This tutorial follows one antibody against the YciI family protein from Vogesella.

Target sequence: MTTMHHYLYLLHPTRPDMLRSGLSDHEAECISQHTCYLDDLCLAGKVTLFGRTTTNDERVFSMVLVNTGIEDEARRIMQADPVITGGVMRGELFPFRISGMRGMKV

Starting antibody, with heavy (H:) and light (L:) variable chains each numbered sequentially: VH: EVQLVESGGGLVQPGGSLRLSCAASGFTLSYRSIHWVRQAPGKGLEWVAAILIRFGLTYYADSVKGRFTISADTSKNTAYLQMNSLRAEDTAVYYCSRLSVSFRNDVWGQGTLVTVSS VL: DIQMTQSPSSLSASVGDRVTITCRASQDINSYLAWYQQKPGKAPKLLIYSADILKSGVPSRFSGSRSGTDFTLTISSLQPEDFATYYCQQLLKLPITFGQGTKVEIK

Backbone model:
């Protein structure tokens, strides 16, 4: 088994009350587009896992695990994310190592 | 109201070229993937190509790699399949399809026939 | 690539029969499997996605199930409009692959 290379990006709302006070139409549309974007990247093998915290307070964040060893590729994937381009979320990118994983039903 | 409409099929000789179009209405292609699936007469379904439009990534079945090119023009809300070096075994009805999250709202066009024959 | 082995290739049945069609994936695909119905001259129509979830508007006589890499489409009481060809499809990863199809014919 070859060593898999990964980058992780975290997404935080640009508006802290977003989930508590409710999504604007723009925010909802960007989040819908973001889900389609990541599903397509999962199908193509470019994203290993994505998800979010299920809390509704201002500490909410999303995570995306990108299957690449190339920082520029991971940054392009993050910067193209509809929640980033739409100004709904702020992103932060990290090199990442998976230390363990098992199959699960979603 | 959500529709995909294929066009551009026809009769072509072996070694020839055709460009298929997949026009979308009722939704915007920009954040979607478009897939081409073909079906030879009396045969099953075969996936041909995909484009992940937002990132511009393209993927092809081995049977068409190097001969077919998938693309999209988001200003026209249309995807394309350029087919070069056509062979008799490429004879099929070509469908375009949108796959969505958890495969909800699966949308297929009605297909366009490509016949490759001397 | 993930191969989908579908069986049977055809079957004959009468209205009211229970019909069972199977697909086997060559490797684990979790529940990323869809079933389609196709009538002559028409595009495929989605029946079931995520292995066992019925698409809205599809009659409840259709159901899907999974056991490991084995997947089953069941029609509990066959109706005249169900005579068609059925395909399974894996959607775990590219290239997307289909079973060879099962033609359900009137007996």
């Amino acid at each position: 088994m070859t060593t898999m290379h990964h980058y992780l990006y975290l997404l935080h709302p640009t508006r802290p009350d977003m989930l508590r006070s409710g999504l604007s139409d723009h925010e909802a549309e960007c989040i819908s587009q973001h889900t389609c974007y990541l599903d397509d990247l999962c199908l193509a093998g470019k994203v290993t896992l994505f998800g979010r915290t299920t809390t509704n307070d201002e500490r909410v964040f999303s995570m995306v695990l990108v299957n690449t060893g190339i920082e520029d590729e991971a940054r392009r994937i993050m910067q193209a994310d509809p929640v980033i381009t739409g100004g709904v979320m702020r992103g932060e990118l990290f090199p990442f190592r998976i230390s363990g994983m098992r199959g699960m039903k979603v | 109201e959500v529709q995909l409409v294929e066009s551009g099929g026809g009769l072509v000789q072996p070694g020839g070229s055709l460009r298929l179009s997949c026009a979308a209405s009722g939704f915007t292609l920009s954040y979607r993937s478009i897939h081409w699936v073909r079906q030879a007469p009396g045969k099953g379904l075969e996936w041909v190509a995909a484009i992940l439009i937002r990132f511009g990534l393209t993927y092809y079945a081995d049977s068409v790699k190097g001969r077919f090119t998938i693309s999209a023009d988001t200003s026209k809300n249309t995807a394309y399949l350029q087919m070069n070096s056509l062979r008799a075994e490429d004879t099929a009805v070509y469908y375009c399809s949108r796959l969505s999250v958890s495969f909800r709202n699966d949308v297929w066009g009605q297909g366009t026939l490509v016949t490759v024959s001397s | 690539d993930i191969q989908m082995t579908q069986s049977p290739s055809s079957l004959s049945a009468s209205v009211g029969d229970r019909v069972t069609i199977t697909c086997r994936a060559s490797q684990d695909i979790n529940s990323y499997l869809a079933w389609y119905q196709q009538k002559p001259g028409k595009a495929p129509k989605l029946l079931i996605y995520s292995a066992d979830i019925l698409k809205s508007g599809v009659p409840s006589r259709f159901s899907g199930s999974r056991s490991g890499t084995d997947f089953t489409l069941t029609i509990s009481s066959l109706q005249p409009e169900d005579f068609a060809t059925y395909y399974c499809q894996q959607l775990l990863k590219l290239p997307i692959t289909f079973g060879q199809g099962t033609k359900v014919e009137i007996k």

Every structure and every outcome here is computed, coming from a model that scores predicted interfaces; nothing has been measured.

What happens when a leucine in the second heavy-chain loop, CDR-H2, becomes its isomer through the change H:L52I? The variant comes out level with the template in the prediction, so the template stays as it is. H:Leu52 packs against the target's Asp40, and H:Ile52 does the same. The two side chains are equally greasy and equal in size, which probably explains the tie.

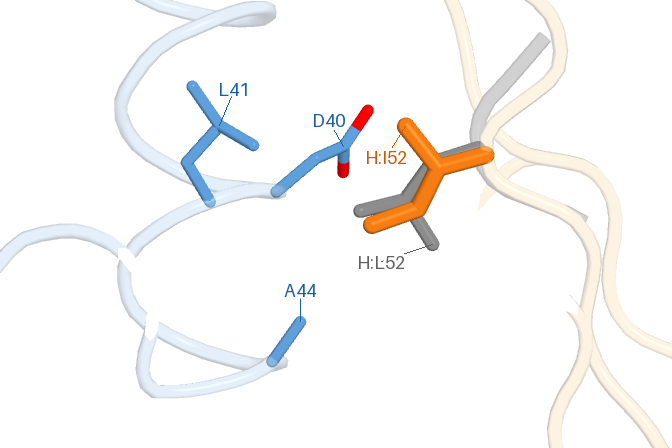
H:L52I near target Asp40, Leu41 and Ala44, with the old side chain in gray, the new one in orange and the target's residues in blue. Throughout, dashed lines are the polar contacts of just the one model drawn; a bond that most other predictions lack is treated as absent in the text.

Now take an arginine in CDR-H2 and a leucine in CDR-L3. What do two new aromatics do, as H:R54Y with L:L91F? This variant is far inferior by the score, and the template is kept. H:Arg54 packs on target Tyr37 and Ala80, and its side chain hydrogen-bonds to Thr85 and to the backbone of Ala80; L:Leu91 only grazes Leu43. The model settles on no reliable placement for the variant, so its new contacts can't be read. Losing arginine's charge and hydrogen bonds may matter, but the pair can't be separated.

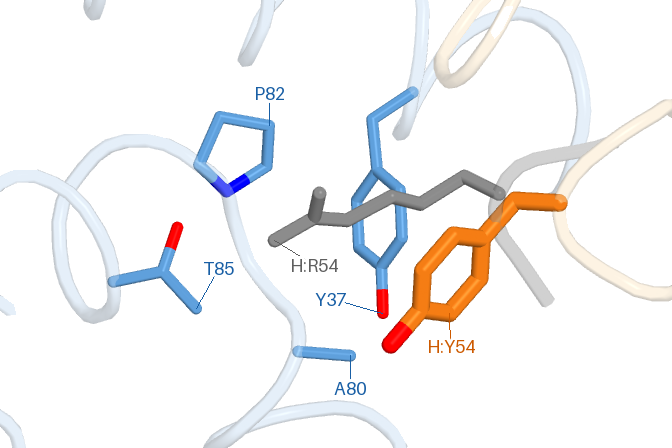
H:R54Y, shown with target Tyr37, Ala80, Pro82 and Thr85.

Does the same heavy-chain change fare differently with another partner, L:Y32F in CDR-L1? By the score, H:R54Y plus L:Y32F is again far behind, and the template doesn't move. L:Tyr32 makes only slight contact with target Val106, while H:Arg54 has the bonds described above. Once more the predicted placement is too uncertain to interpret. The shared loss of H:Arg54 is a reasonable suspect, though not a proven one.

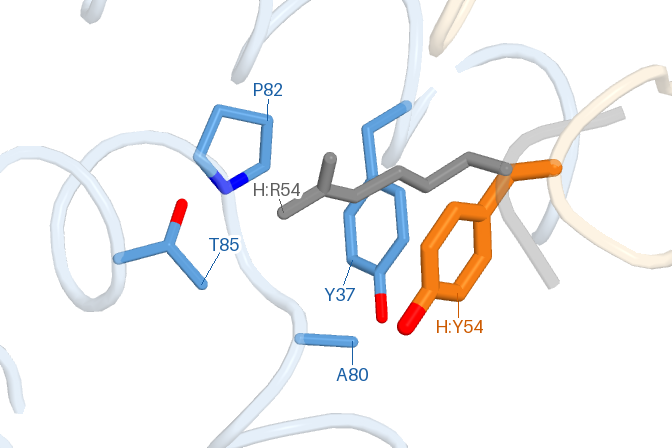
H:R54Y, shown with target Tyr37, Ala80, Pro82 and Thr85.

Consider a serine in CDR-H1 that loses its hydroxyl while a CDR-L3 leucine gains a ring: H:S33A with L:L92Y. Which way does the score go? The variant comes out ahead, and both changes enter the template. H:Ser33 bonds to target Asp40 through both backbone and side chain; H:Ala33 keeps the backbone bond and packs on Asp40. L:Tyr92 lightly touches Cys42 and Leu43, where L:Leu92 lightly touched Leu43 alone. Nearby, H:Arg32 gains a salt bridge to Asp40, a charge pairing that may offset the lost hydroxyl bond. Which change deserves the credit is unknown.

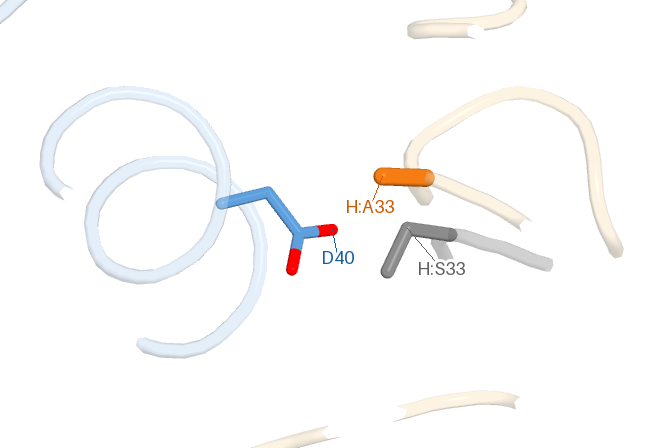
H:S33A at target Asp40.

What if a valine in CDR-H3 becomes a long, positively charged residue, by H:V101R alone? The prediction puts this variant ahead, and the template takes it on. H:Val101 has only a faint contact with target Asp39. H:Arg101 packs on Asp39, Cys42 and Leu43, and its backbone hydrogen-bonds to Asp39. Greater reach, plus a positive charge beside an acidic residue, likely accounts for the gain.

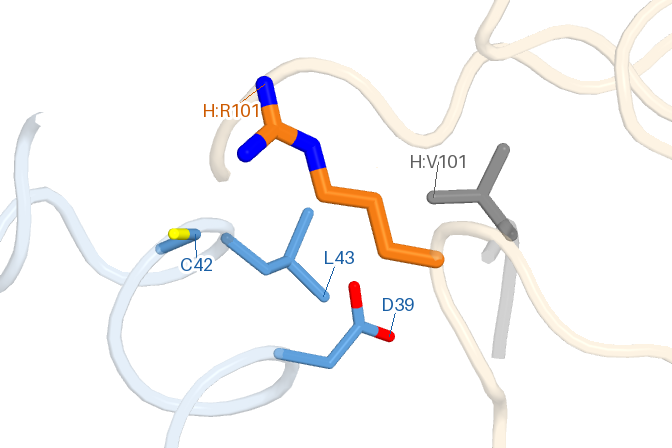
H:V101R with target Asp39, Cys42 and Leu43.

H:L52I returns, this time with a second CDR-H2 change that trims an aromatic ring, H:F55V. Does the company alter the result? The pair is superior by the score, and the template now carries both. H:Leu52 packs on target Ala44, whereas H:Ile52 packs on Leu41. H:Phe55 packs on Tyr37, Ile77 and Ala80; H:Val55 keeps the first two. H:Arg54 also regains packing on Tyr37 and its bond to Thr85. Perhaps the smaller Val55 leaves its neighbor more room, but the two changes weren't separated here.

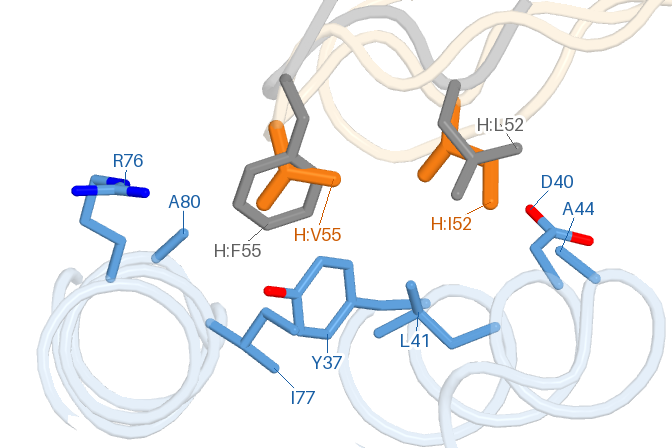
H:L52I and H:F55V among target Tyr37, Asp40, Leu41, Ala44, Arg76, Ile77 and Ala80.

How much is lost by shaving down two side chains, H:I53A in CDR-H2 and L:K93G in CDR-L3? The variant comes out even with the template, which remains unchanged. H:Ile53 has no lasting contact with the target, and neither does H:Ala53. L:Lys93 and L:Gly93 each just brush target Leu43. Side chains that do little at the interface can presumably be cut at little cost.

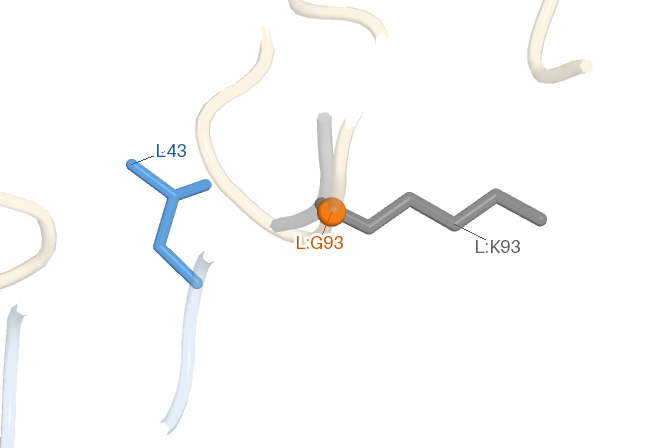
L:K93G near target Leu43.

Suppose the CDR-H1 tyrosine becomes a lysine and a CDR-L3 leucine becomes a tyrosine: H:Y31K with L:L94Y. The variant falls far behind in the prediction, so the template stands. H:Tyr31 packs on target Gln33 and Pro82; H:Lys31 bonds to Gln33 but leaves Pro82. L:Tyr94 still packs on Leu43 and Ala44, yet the backbone-to-backbone bond with Leu43 is gone. H:Arg32 also loses its salt bridge to Asp40. Trading an aromatic face for a flexible charge may hurt, though the blame can't be divided.

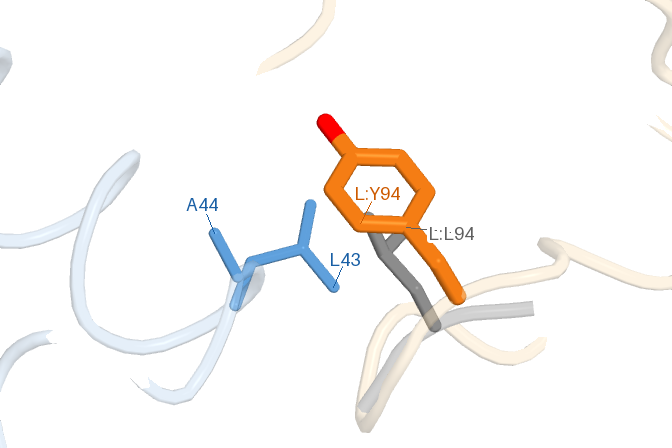
L:L94Y with target Leu43 and Ala44.

Would a positive charge at CDR-H1 position 33 suit the nearby acid, if H:A33K arrives with H:N105L in CDR-H3? By the score this variant is far inferior, and the template holds. H:Ala33 packs on target Asp40 and bonds to it through its backbone; H:Asn105 scarcely meets Cys36. The variant has no dependable predicted placement, so its contacts explain nothing. Lysine's bulk in a spot held by alanine is one possible problem.

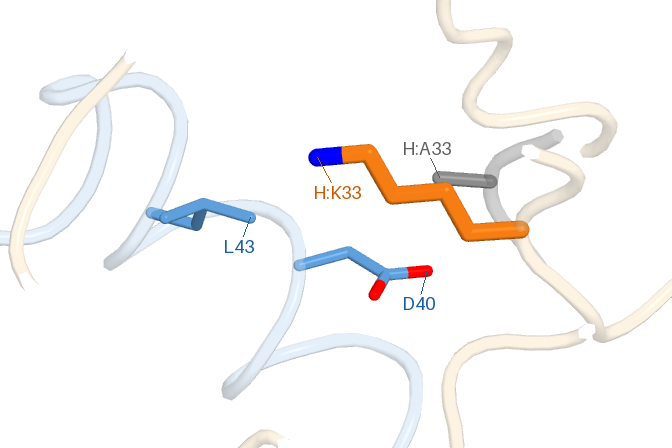
H:A33K near target Asp40 and Leu43.

What does removing a single carbon do in CDR-L3, through L:I96V alone? The prediction calls it a tie, and the template is retained. L:Ile96 packs on target Leu43, while the shorter L:Val96 merely touches it. Elsewhere, H:Tyr31 gains packing on Cys36 and H:Arg54 on Pro82, which may make up for the thinner contact.

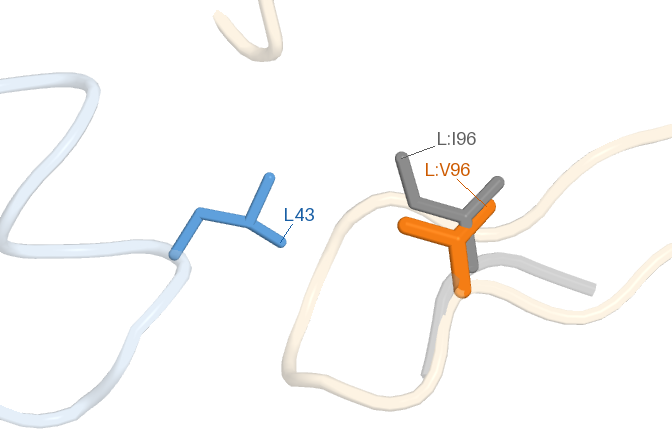
L:I96V at target Leu43.

Positions 31 and 94 change together again, now as H:Y31H and L:L94V. Are these gentler replacements accepted? The variant comes out behind, though not drastically, and the template is kept. H:His31 gains a bond to target Gln33 but gives up Pro82, as lysine did. L:Val94 keeps everything L:Leu94 has: packing on Leu43 and Ala44, and the backbone bond to Leu43. H:Arg54 shifts from Ala80 to Pro82. The smaller ring of histidine may cover less greasy surface, but the pair leaves that open.

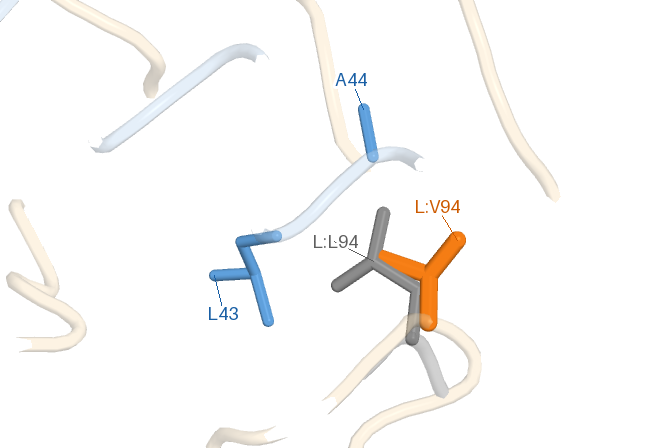
L:L94V with target Leu43 and Ala44.

Can arginine succeed at position 33, with H:A33R joined by H:S100Y in CDR-H3? The score places this variant far behind, and the template is unchanged. On paper the contacts look rich: H:Arg33 forms a salt bridge with target Asp40 and packs on Leu43, and H:Tyr100 packs on Cys36, where H:Ser100 only skims Asp39. But H:Arg32 loses both its packing on Cys36 and its own salt bridge to Asp40. The added bulk probably crowds out contacts already in place.

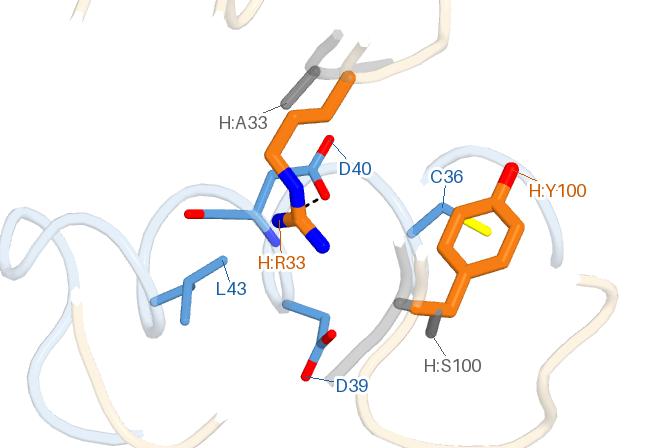
H:A33R and H:S100Y near target Cys36, Asp39, Asp40 and Leu43.

Next, an arginine is cut back in CDR-H1 while a charge is added in CDR-H2: H:R32A with H:L57K. What follows? The variant is far inferior by the score, and the template remains. H:Arg32 packs on target Cys36 and pairs with Asp40; H:Ala32 hardly reaches Asp40. H:Leu57 packs on Lys46, while H:Lys57 forms a salt bridge with Glu73 but also sits near the like-charged Lys46. Losing one charge pair and gaining a repulsion fits the result, without showing which weighs more.

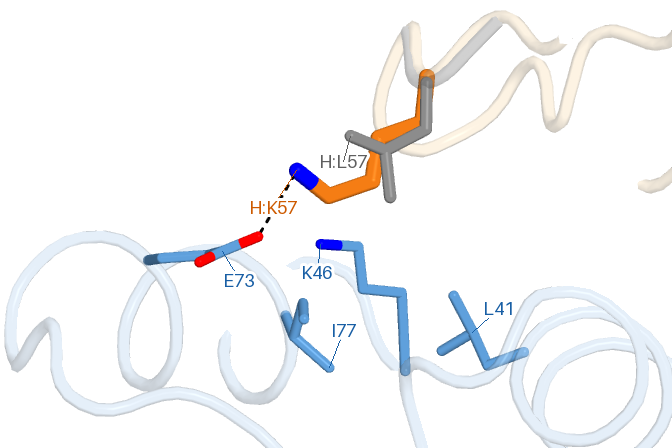
H:L57K near target Leu41, Lys46, Glu73 and Ile77.

Is it enough to keep the charge at position 32 while putting a large aromatic at 54, as in H:R32K with H:R54W? This variant also lands far behind in the prediction, leaving the template alone. H:Lys32 makes only light contact with target Cys36 and Asp40, with no salt bridge. H:Trp54 packs on Tyr37, Ala80 and Thr85 but forms neither of arginine's hydrogen bonds. Good packing seemingly doesn't replace that lost polarity.

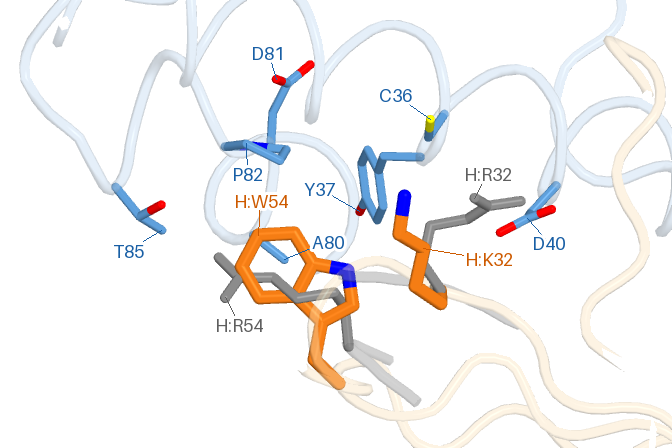
H:R32K and H:R54W near target Cys36, Tyr37, Asp40, Ala80, Asp81, Pro82 and Thr85.

Two CDR-H1 changes come next, H:Y31T and H:H35D. How does the interface take a smaller residue and a new acid? Badly: the variant is far behind by the score, and the template carries on. H:Thr31 still packs on target Gln33 but no longer on Pro82. H:His35 barely meets Leu43, and H:Asp35 has no steady contact. H:Arg32 loses its hold on Cys36 and Asp40, and the backbone bond from H:Ala33 disappears. Threonine's smaller surface may contribute, but either change could be upsetting the loop.

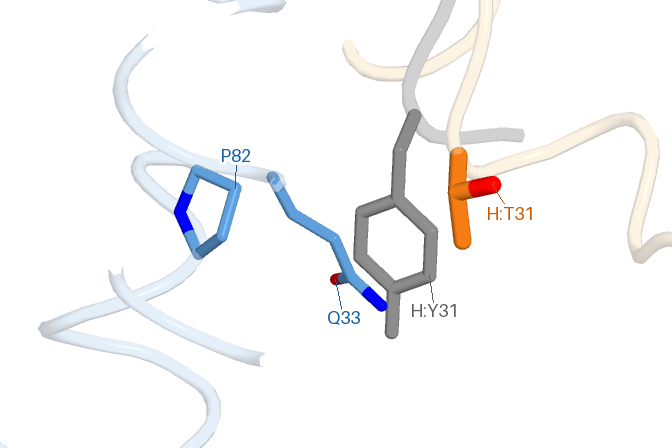
H:Y31T near target Gln33 and Pro82.

What if two CDR-H2 residues both become isoleucine, H:R54I and H:Y59I? The variant comes out behind in the prediction, and the template stays. H:Ile54 keeps the packing on target Tyr37 and Ala80 but has no hydrogen bond to Ala80 or Thr85. H:Tyr59 packs on Ala44, which H:Ile59 only grazes. A greasy side chain can't supply arginine's polar bonds, a likely part of the cost.

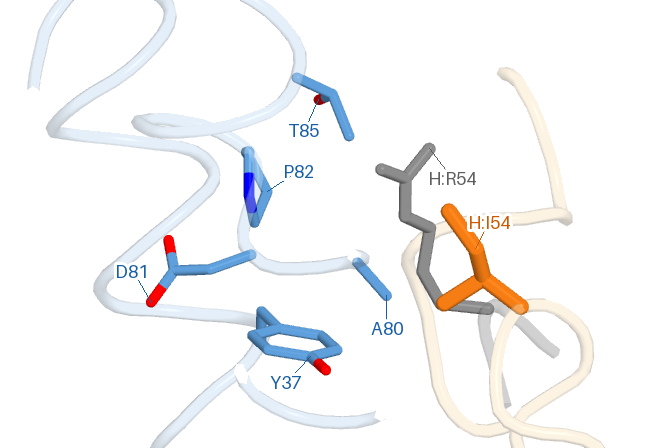
H:R54I near target Tyr37, Ala80, Asp81, Pro82 and Thr85.

Finally, can an aromatic stand in for the CDR-H3 arginine, in H:R101Y with L:L94F? By the score the variant is inferior, and the template is not replaced. H:Tyr101 retains the packing on target Asp39, Cys42 and Leu43 and the backbone bond to Asp39. L:Phe94 packs on Leu43 and Ala44 but loses the backbone bond to Leu43. The missing positive charge near Asp39 may also count; the contacts don't settle it.

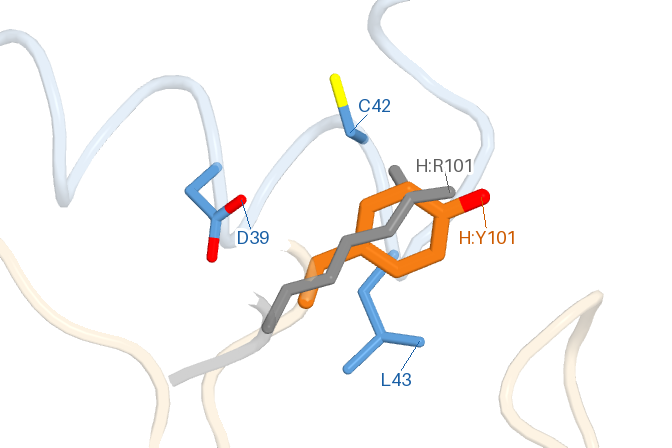
H:R101Y with target Asp39, Cys42 and Leu43.

The overall best is therefore the template carrying H:S33A, L:L92Y, H:V101R, H:L52I and H:F55V, predicted to be far superior to the starting antibody.

Final antibody: VH: EVQLVESGGGLVQPGGSLRLSCAASGFTLSYRAIHWVRQAPGKGLEWVAAIIIRVGLTYYADSVKGRFTISADTSKNTAYLQMNSLRAEDTAVYYCSRLSRSFRNDVWGQGTLVTVSS VL: DIQMTQSPSSLSASVGDRVTITCRASQDINSYLAWYQQKPGKAPKLLIYSADILKSGVPSRFSGSRSGTDFTLTISSLQPEDFATYYCQQLYKLPITFGQGTKVEIK

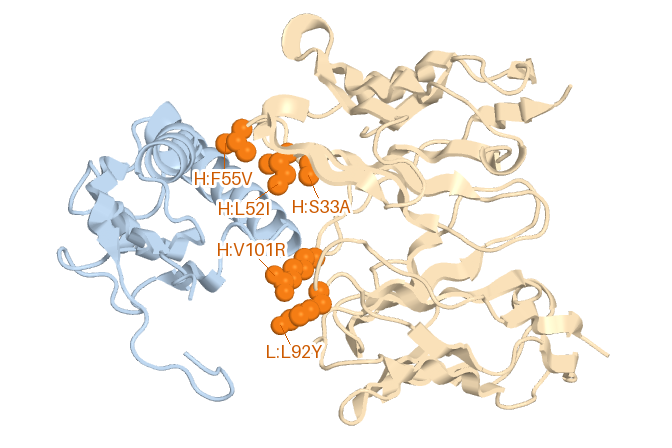
The whole final complex, target in pale blue and binder in pale orange, with side chains that differ from the start as orange spheres.

What does this target want from a binder? The predictions favor positive charge facing its acidic residues. Arginine at H:101, beside Asp39, has the clearest support, because its gain over valine came from a single change. Arginine at H:32, paired with Asp40, looks valuable too, since alanine and lysine both fall far behind, though always with a partner change.

At H:54, keep a side chain that both packs on Tyr37 and Ala80 and hydrogen-bonds to Ala80 and Thr85. Tyrosine, tryptophan and isoleucine all lose ground there, again in pairs. At H:31, favor tyrosine, which covers Gln33 and Pro82; lysine, histidine and threonine each give up Pro82 in variants that score worse. At H:33, favor a small residue and avoid lysine or arginine, even with Asp40 close by.

Greasy residues suit the rest. Leucine or isoleucine serves at H:52, valine is accepted at H:55 alongside isoleucine at H:52, and isoleucine or valine works at L:96. Leucine at L:94 remains the safest choice, as no replacement tried there came in a winning pair. Be wary of lysine at H:57, near Lys46. Above all, a new contact is not automatically a gain: check what its neighbors lose.